# Antibody mutations against precorrin-2 dehydrogenase

The target is precorrin-2 dehydrogenase from Agrilactobacillus: MKTYPVALKISGYQVLIVGGGRVALRKVRGLQDTGAHITVVAPVIKAEILPLVQQVEQREFQFRDLLDKDMVFCCTNSLQLNQRIARSANGDQLVNNTSAHEDSNFYNYAVLVEEELNILIGSEGHHIRATKALKEELKAYFQDKRR

The starting antibody Fv, numbered sequentially along each chain: VH: QVQLVQSGAEVKKPGSSVKVSCKASGGTIDTHKISWVRQAPGQGLEWMGWISLLYEKTNYAQKFQGRVIITADESSNTAYMELNSLKSEDTAVYYCAKIEQEFNPNKPPGRSEFEVIWGQGTMVTVSS VL: DIVLTQTPLSLPVSLGDQASISCRSSQSLQHGFRPDRLHWYLQKPGQSPKLLIYKASNRASGVPDRFSGSGSGTDFTLKISRVEAEDLGVYFCSQETRIPPYTFGAGTKLELK

Predicted starting complex, target first:
Amino acid sequence: MKTYPVALKISGYQVLIVGGGRVALRKVRGLQDTGAHITVVAPVIKAEILPLVQQVEQREFQFRDLLDKDMVFCCTNSLQLNQRIARSANGDQLVNNTSAHEDSNFYNYAVLVEEELNILIGSEGHHIRATKALKEELKAYFQDKRR
Amino acid sequence: QVQLVQSGAEVKKPGSSVKVSCKASGGTIDTHKISWVRQAPGQGLEWMGWISLLYEKTNYAQKFQGRVIITADESSNTAYMELNSLKSEDTAVYYCAKIEQEFNPNKPPGRSEFEVIWGQGTMVTVSS
Amino acid sequence: DIVLTQTPLSLPVSLGDQASISCRSSQSLQHGFRPDRLHWYLQKPGQSPKLLIYKASNRASGVPDRFSGSGSGTDFTLKISRVEAEDLGVYFCSQETRIPPYTFGAGTKLELK
């Protein structure tokens, strides 16, 4: 089923990120300046995440962490845990299982900012490495063009 | 198909306690929330609280805080509501209810299947 | 606490009349992109509430299309295009878009003149 690309106004959203690694950091960075309230839950959390979020829970995930969250990113190293988290969501939540696109009801885009424009690159979670590679290629193109 | 079947009517004296059961069949009680709602004769509906085994959490309406205890037993697939220090004003029909939006990755948030299941109600009469 | 105010509290009708019931919320029920979690129930004597309309405007399974819901934010309406005898009873609006307490309107009794 095809998705329809949109920009969402998420100021005031309660966003839960389960995981504290590189994927979690990327999601946290993409959420900056949106007005979202970001909670990160993981036993180990990269130091770069700490100043970027509103709430840190340095512990294992608990299912009560899902309560009253608008948007959830399942970003742990465990495929099985990510699946359990996504399947325990309710029908009012936006859920992105970063390890399984079929458990997700939304996808975010890679964003390249060039001057006053946003260039959005996405594959609905199907081609994550290709999306990242194209972003880097375009970034280099625009850097070269400015010279 | 999920059904909620409640225990039978009770007649209680002021100052005593009542414990109403709500047994699920065709599904489990370890869902997101099971709520308790009461209705005094000729009156409207009043939410008392919920329990979630999934979240390992309970929540009570302020009016009932300190008098109500909501519990659940996974092994018997049954939720319970206990109301203490009964007064004549507590005469009501007591309902358990499951009001739940199922997650569906192929539907927008809020557009997934909406599940509403009420127990048949339990009349509790508090009289001398 | 979100207060739901229903008007009228009593609505005398003749069979075949159009009926309209209002539910006004003390606070906006809007929460991001999600549909307003304002629901309508019909309760007949001696029965549990029966869901008619969920999330302001969606008819529940098996509910005739003479029932419709509309509104958003603070103002919601239930309409019955042609009242039938089976529609008599008490109508409640309810909200569950906020952290507890979840609340109900006082009810509107739809009754014959």

All structures and binding outcomes here are predictions from a modeled interface, not measurements.

## The heavy-chain loops and target G91

With heavy-chain N106Y/G110K, the binder is predicted to bind much less avidly than the starting design, our initial parent sequence. Both positions lie in CDR-H3, where N106 only grazes target M1 and G110 makes a backbone hydrogen bond with target G91. The variant has no reliable modeled pose. Glycine allows close approaches and backbone shapes that lysine may not, though either mutation could be responsible.

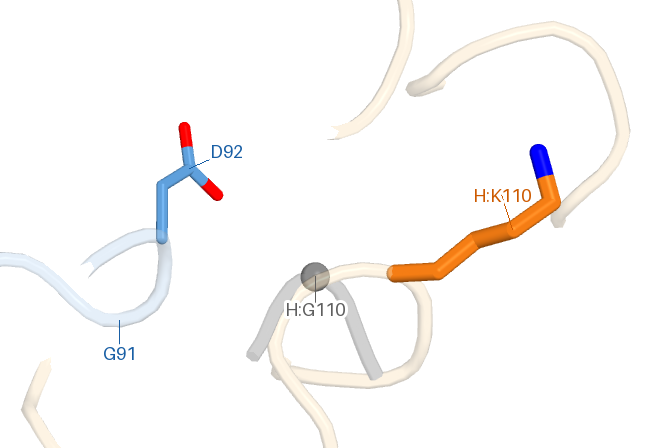
Heavy-chain G110K beside target G91 and D92, with the old side chain gray, the new one orange and target residues blue. Each close-up shows one of several predicted models, with close polar atoms joined by dashes; some don't hold up in repeat predictions, and the text doesn't count them.

Against the parent sequence, heavy-chain K107N/P109Y is predicted to be far worse. In CDR-H3, K107 brushes target N105, while P109 rests on target D92, Q93 and L94. No convincing complex emerges. Replacing a compact, rigid proline with tyrosine could reshape the loop, but that effect is not tested alone.

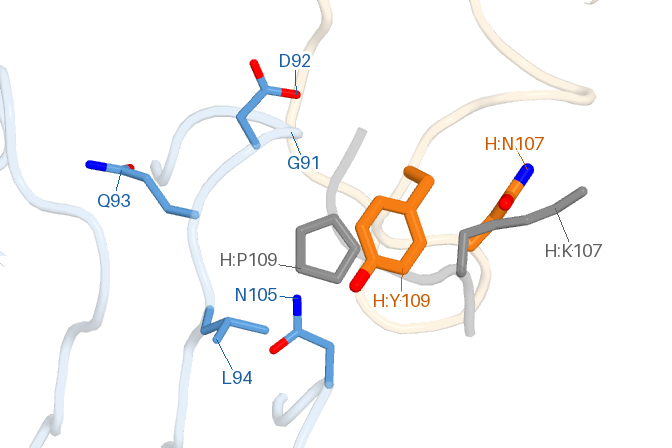
Heavy-chain P109Y/K107N with target G91, D92, Q93, L94 and N105.

If heavy-chain K33Y/N104I is introduced, binding is expected to weaken sharply. K33 in CDR-H1 hardly reaches target L67, and N104 in CDR-H3 has no lasting target contact. Such sparse contacts do not explain why the variant lacks a dependable pose.

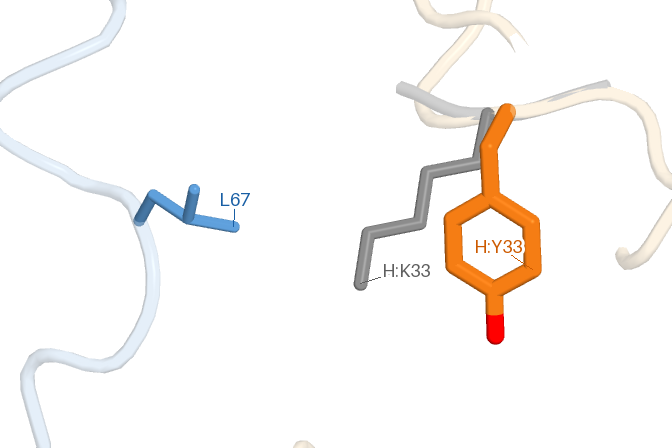
Heavy-chain K33Y near target L67.

With heavy-chain Q101D, the binder is predicted to bind more avidly. This CDR-H3 position keeps its backbone hydrogen bond to target G91, but stops packing against it and brings a negative charge near target D92, normally a drawback. Meanwhile, heavy-chain F103 gains a backbone hydrogen bond with target A89 and packing against target D103 and S104. Heavy-chain H32, W50 and L54 lose contacts with target A89, L67 and S88, respectively.

The shorter side chain may let the loop settle better around F103, outweighing those costs. Q101D joins the parent sequence.

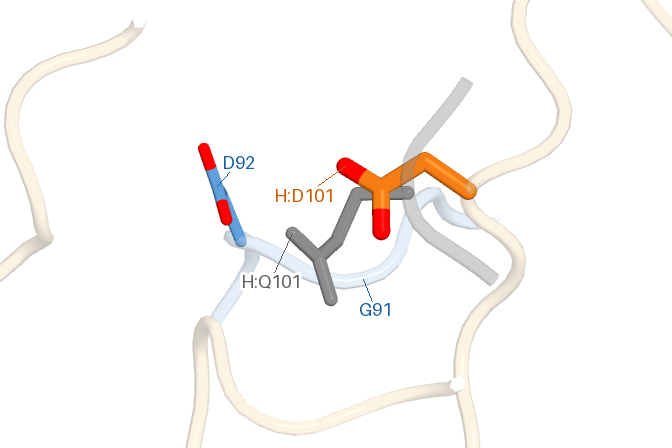
Heavy-chain Q101D beside target G91 and D92.

## CDR-L1 and target L94

Light-chain Q30K/F33I is predicted to be about equivalent to the parent sequence. Position 30 makes no consistent target contact as either residue. F33 packs against target L94, whereas the smaller isoleucine only skims target L8 and Y13. Light-chain R98, in CDR-L3, picks up packing against target D68. Neither mutation is kept.

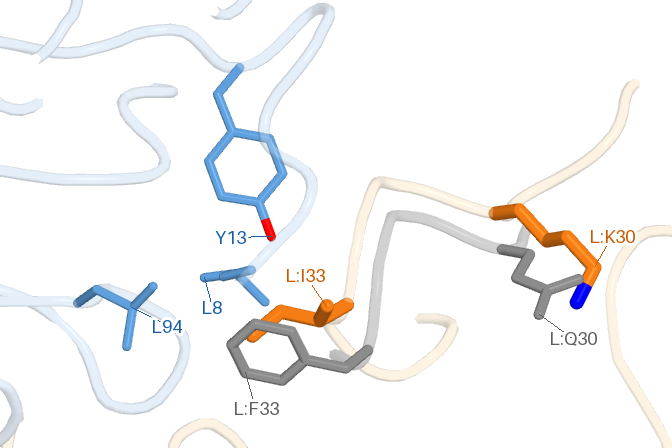
Light-chain F33I/Q30K with target L8, Y13 and L94.

If light-chain F33I is introduced alone, predicted binding again stays about the same. Here isoleucine lies against both target Y13 and L94, and the light-chain R98 contact reappears. This hydrophobic patch seems not to need an aromatic ring at position 33, and Q30K evidently adds little. The parent sequence is unchanged.

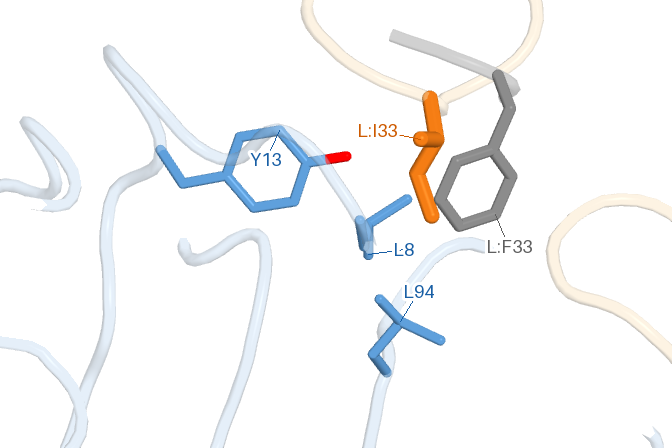
Light-chain F33I with target L8, Y13 and L94.

## CDR-H3 and its neighboring loops

With heavy-chain D101E/F103V, the binder is expected to bind far less avidly. Glutamate lengthens the acidic side chain near target D92. Valine removes the ring of F103, a residue that contacts target A86, A89, N90, V95, D103, S104 and N105. The model finds no reliable pose. Losing so much packing is a plausible cause, although D101E could contribute.

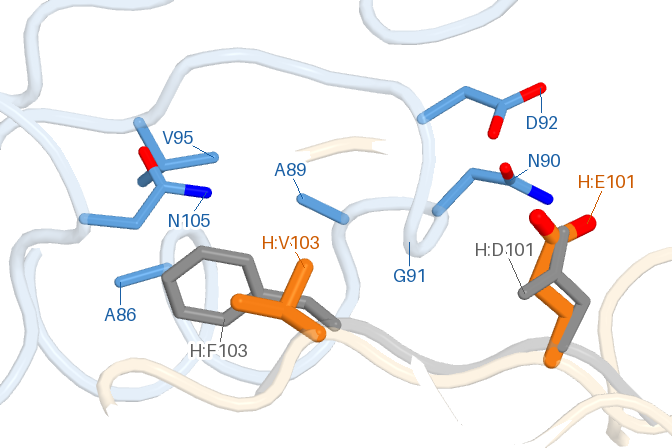
Heavy-chain F103V/D101E with target A86, A89, N90, G91, D92, V95 and N105.

Compared with the parent sequence, heavy-chain L54D/G110Y is computed to be much worse. L54 in CDR-H2 leans on target F63, a nonpolar partner poorly suited to aspartate. Tyrosine adds bulk where G110 meets the backbone of target G91. With two mutations and no trustworthy pose, this variant cannot separate their effects.

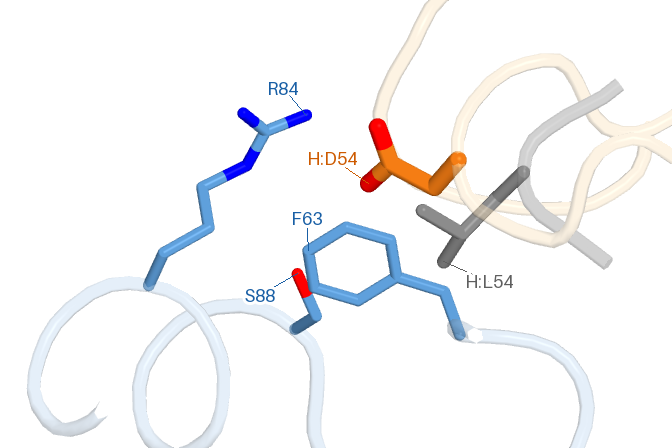
Heavy-chain L54D with target F63, R84 and S88.

If heavy-chain P109L and light-chain R98L are introduced together, predicted binding drops steeply. In the parent sequence, P109 packs against target D92 and L94, while R98 just reaches target D68. Leucine frees the proline's constrained backbone and removes the arginine's charge, and the complex becomes uncertain. Both replacements tried at 109 fare badly, suggesting that proline matters, but each comes with another mutation.

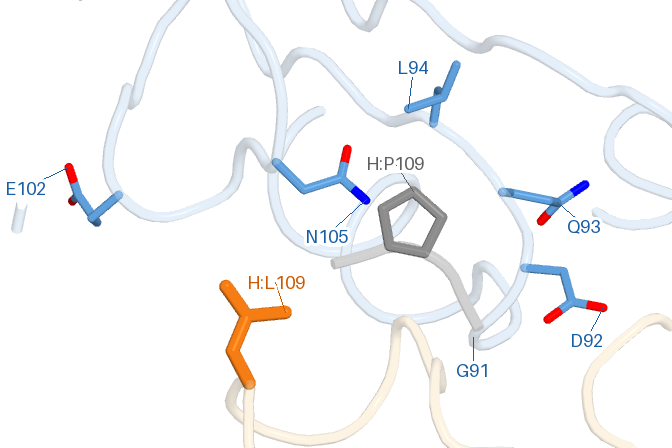
Heavy-chain P109L, laid onto the earlier design's pose, with target G91, D92, Q93, L94, E102 and N105.

With heavy-chain L54W/D101L, the binder is predicted to lose much of its grip on the target. Tryptophan puts a large double ring where L54 meets target F63. Leucine removes the like-charge pairing between D101 and target D92, yet no credible pose results. Crowding at 54 or a changed CDR-H3 shape could be at work.

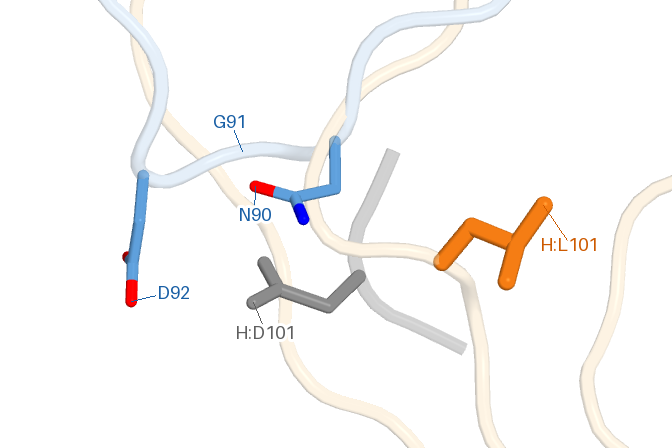
Heavy-chain D101L, laid onto the earlier design's pose, with target N90, G91 and D92.

On its own, heavy-chain G110Y is predicted to be far worse than the parent sequence. The backbone hydrogen bond to target G91 survives, tyrosine adds packing against target D92, and light-chain R98 packs against target D68. These contacts do not account for the decline. Since both variants with tyrosine here and the one with lysine do poorly, the loop probably depends on glycine's small size or backbone freedom.

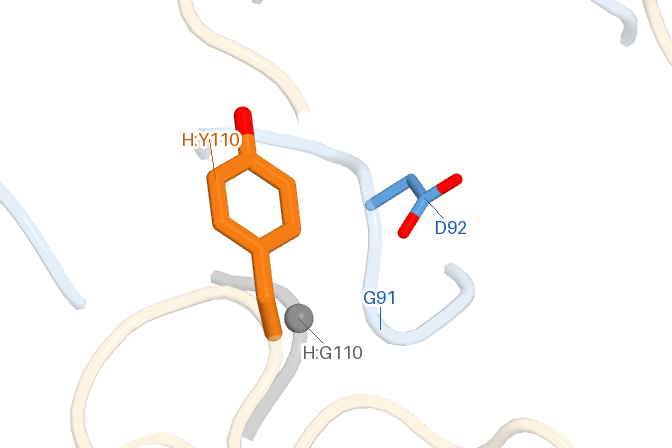
Heavy-chain G110Y beside target G91 and D92.

## CDR-H2 and target F63, R64 and L67

If heavy-chain Y55L is introduced, binding is expected to weaken greatly. Y55 packs against target F63, R64 and L67 and makes a backbone hydrogen bond to R64. With leucine, the model cannot place the binder confidently. Hydrophobicity alone seems insufficient, perhaps because it takes a broad, flat ring to span all three residues.

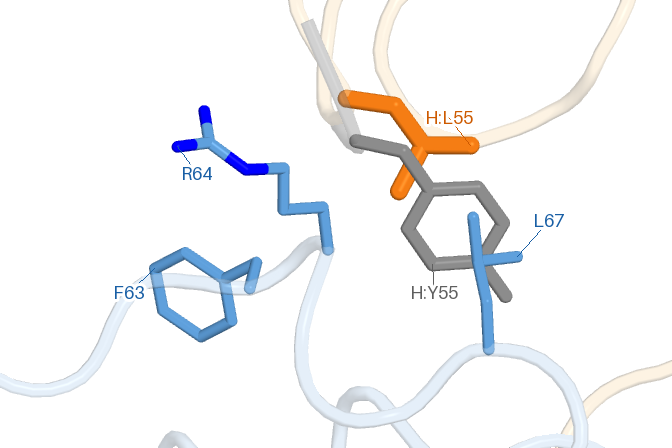
Heavy-chain Y55L with target F63, R64 and L67.

With heavy-chain L54Y/Y55L, the binder is predicted to bind much less avidly. The swap moves tyrosine to position 54, which contacts only target F63, and again leaves no dependable pose. A ring next door apparently cannot stand in for Y55. The parent sequence still differs from the start only by heavy-chain Q101D.

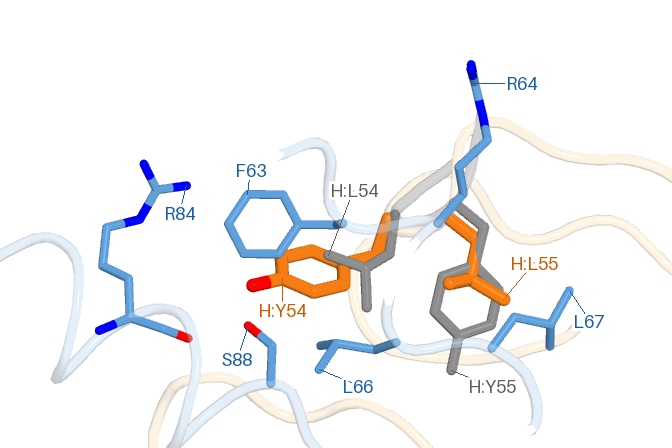
Heavy-chain Y55L/L54Y, laid onto the earlier design's pose, with target F63, R64, L66, L67, R84 and S88.

## CDR-L1 and target Y13, D70 and D92

Heavy-chain E102K with light-chain R34F is predicted to improve on the parent sequence. Position 102 in CDR-H3 only brushes target A89, N90 and G91, before and after. R34 forms a salt bridge with target D70 and packs against target D92. Phenylalanine gives up the bridge but covers target Y13, D70, D92 and L94. Light-chain R98 gains packing and a salt bridge with target D68, and heavy-chain L54 regains target S88.

Broader packing may repay the lost bridge, while E102K may suit the nearby acidic surface. Neither can be credited alone, and both enter the parent sequence.

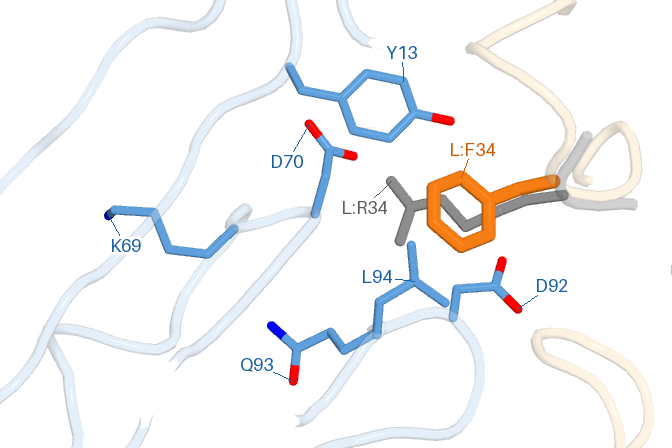
Light-chain R34F with target Y13, K69, D70, D92, Q93 and L94.

If heavy-chain E56I and light-chain F33I are introduced, binding is predicted to improve. In CDR-H2, isoleucine loses the backbone hydrogen bond that E56 makes to target R64 and retains only a glancing contact. Light-chain F33, now packing against target L8, Y13 and L94, becomes an isoleucine that keeps L94 and makes a backbone hydrogen bond to Y13. Light-chain F34 also reaches target Q93.

F33I was neutral beside R34, so a smaller residue may fit better beside F34, or the gain may come from E56I. Both are carried forward.

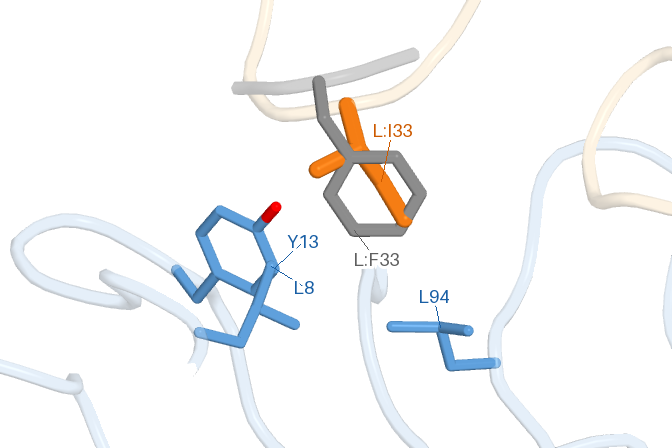
Light-chain F33I with target L8, Y13 and L94.

## What this target wants

The best design combines heavy-chain E56I/Q101D/E102K with light-chain F33I/R34F. It has a confidently modeled interface and is predicted to bind far better than the start.

Its sequence is: VH: QVQLVQSGAEVKKPGSSVKVSCKASGGTIDTHKISWVRQAPGQGLEWMGWISLLYIKTNYAQKFQGRVIITADESSNTAYMELNSLKSEDTAVYYCAKIEDKFNPNKPPGRSEFEVIWGQGTMVTVSS VL: DIVLTQTPLSLPVSLGDQASISCRSSQSLQHGIFPDRLHWYLQKPGQSPKLLIYKASNRASGVPDRFSGSGSGTDFTLKISRVEAEDLGVYFCSQETRIPPYTFGAGTKLELK

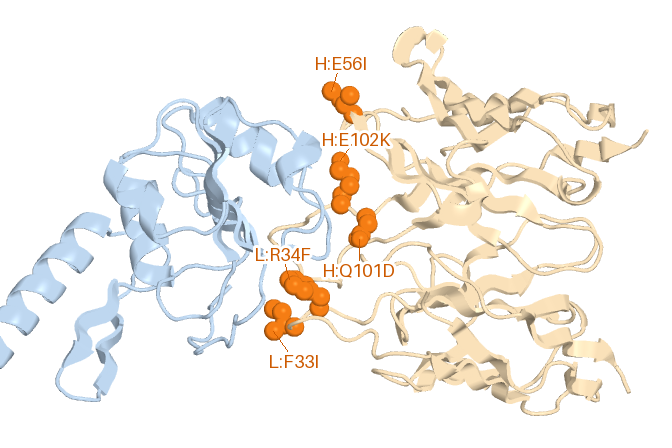
The whole final complex, with the target pale blue, the binder pale orange and side chains that differ from the start as orange spheres.

On the heavy chain, the predictions favor aromatic anchors: Y55 across target F63, R64 and L67, and F103 against target A89, N90, V95, D103 and N105. They favor a short aspartate at 101 and glycine at 110, both hydrogen-bonded to the backbone of target G91. Heavy-chain L54 and P109 also look worth keeping for their compact packing, though neither is mutated alone.

On the light chain, the predictions favor hydrophobic residues at 33 and 34 over target L94, with polar support around them. H31 hydrogen-bonds to target D70, R37 and K55 form salt bridges with target D92, and R98 pairs with target D68 and D70.

The predictions argue against bulk at heavy-chain 110, against losing the ring at heavy-chain 55 and, less directly, against shrinking heavy-chain F103. An added contact or a preserved salt bridge appears to matter less than how the whole loop fits.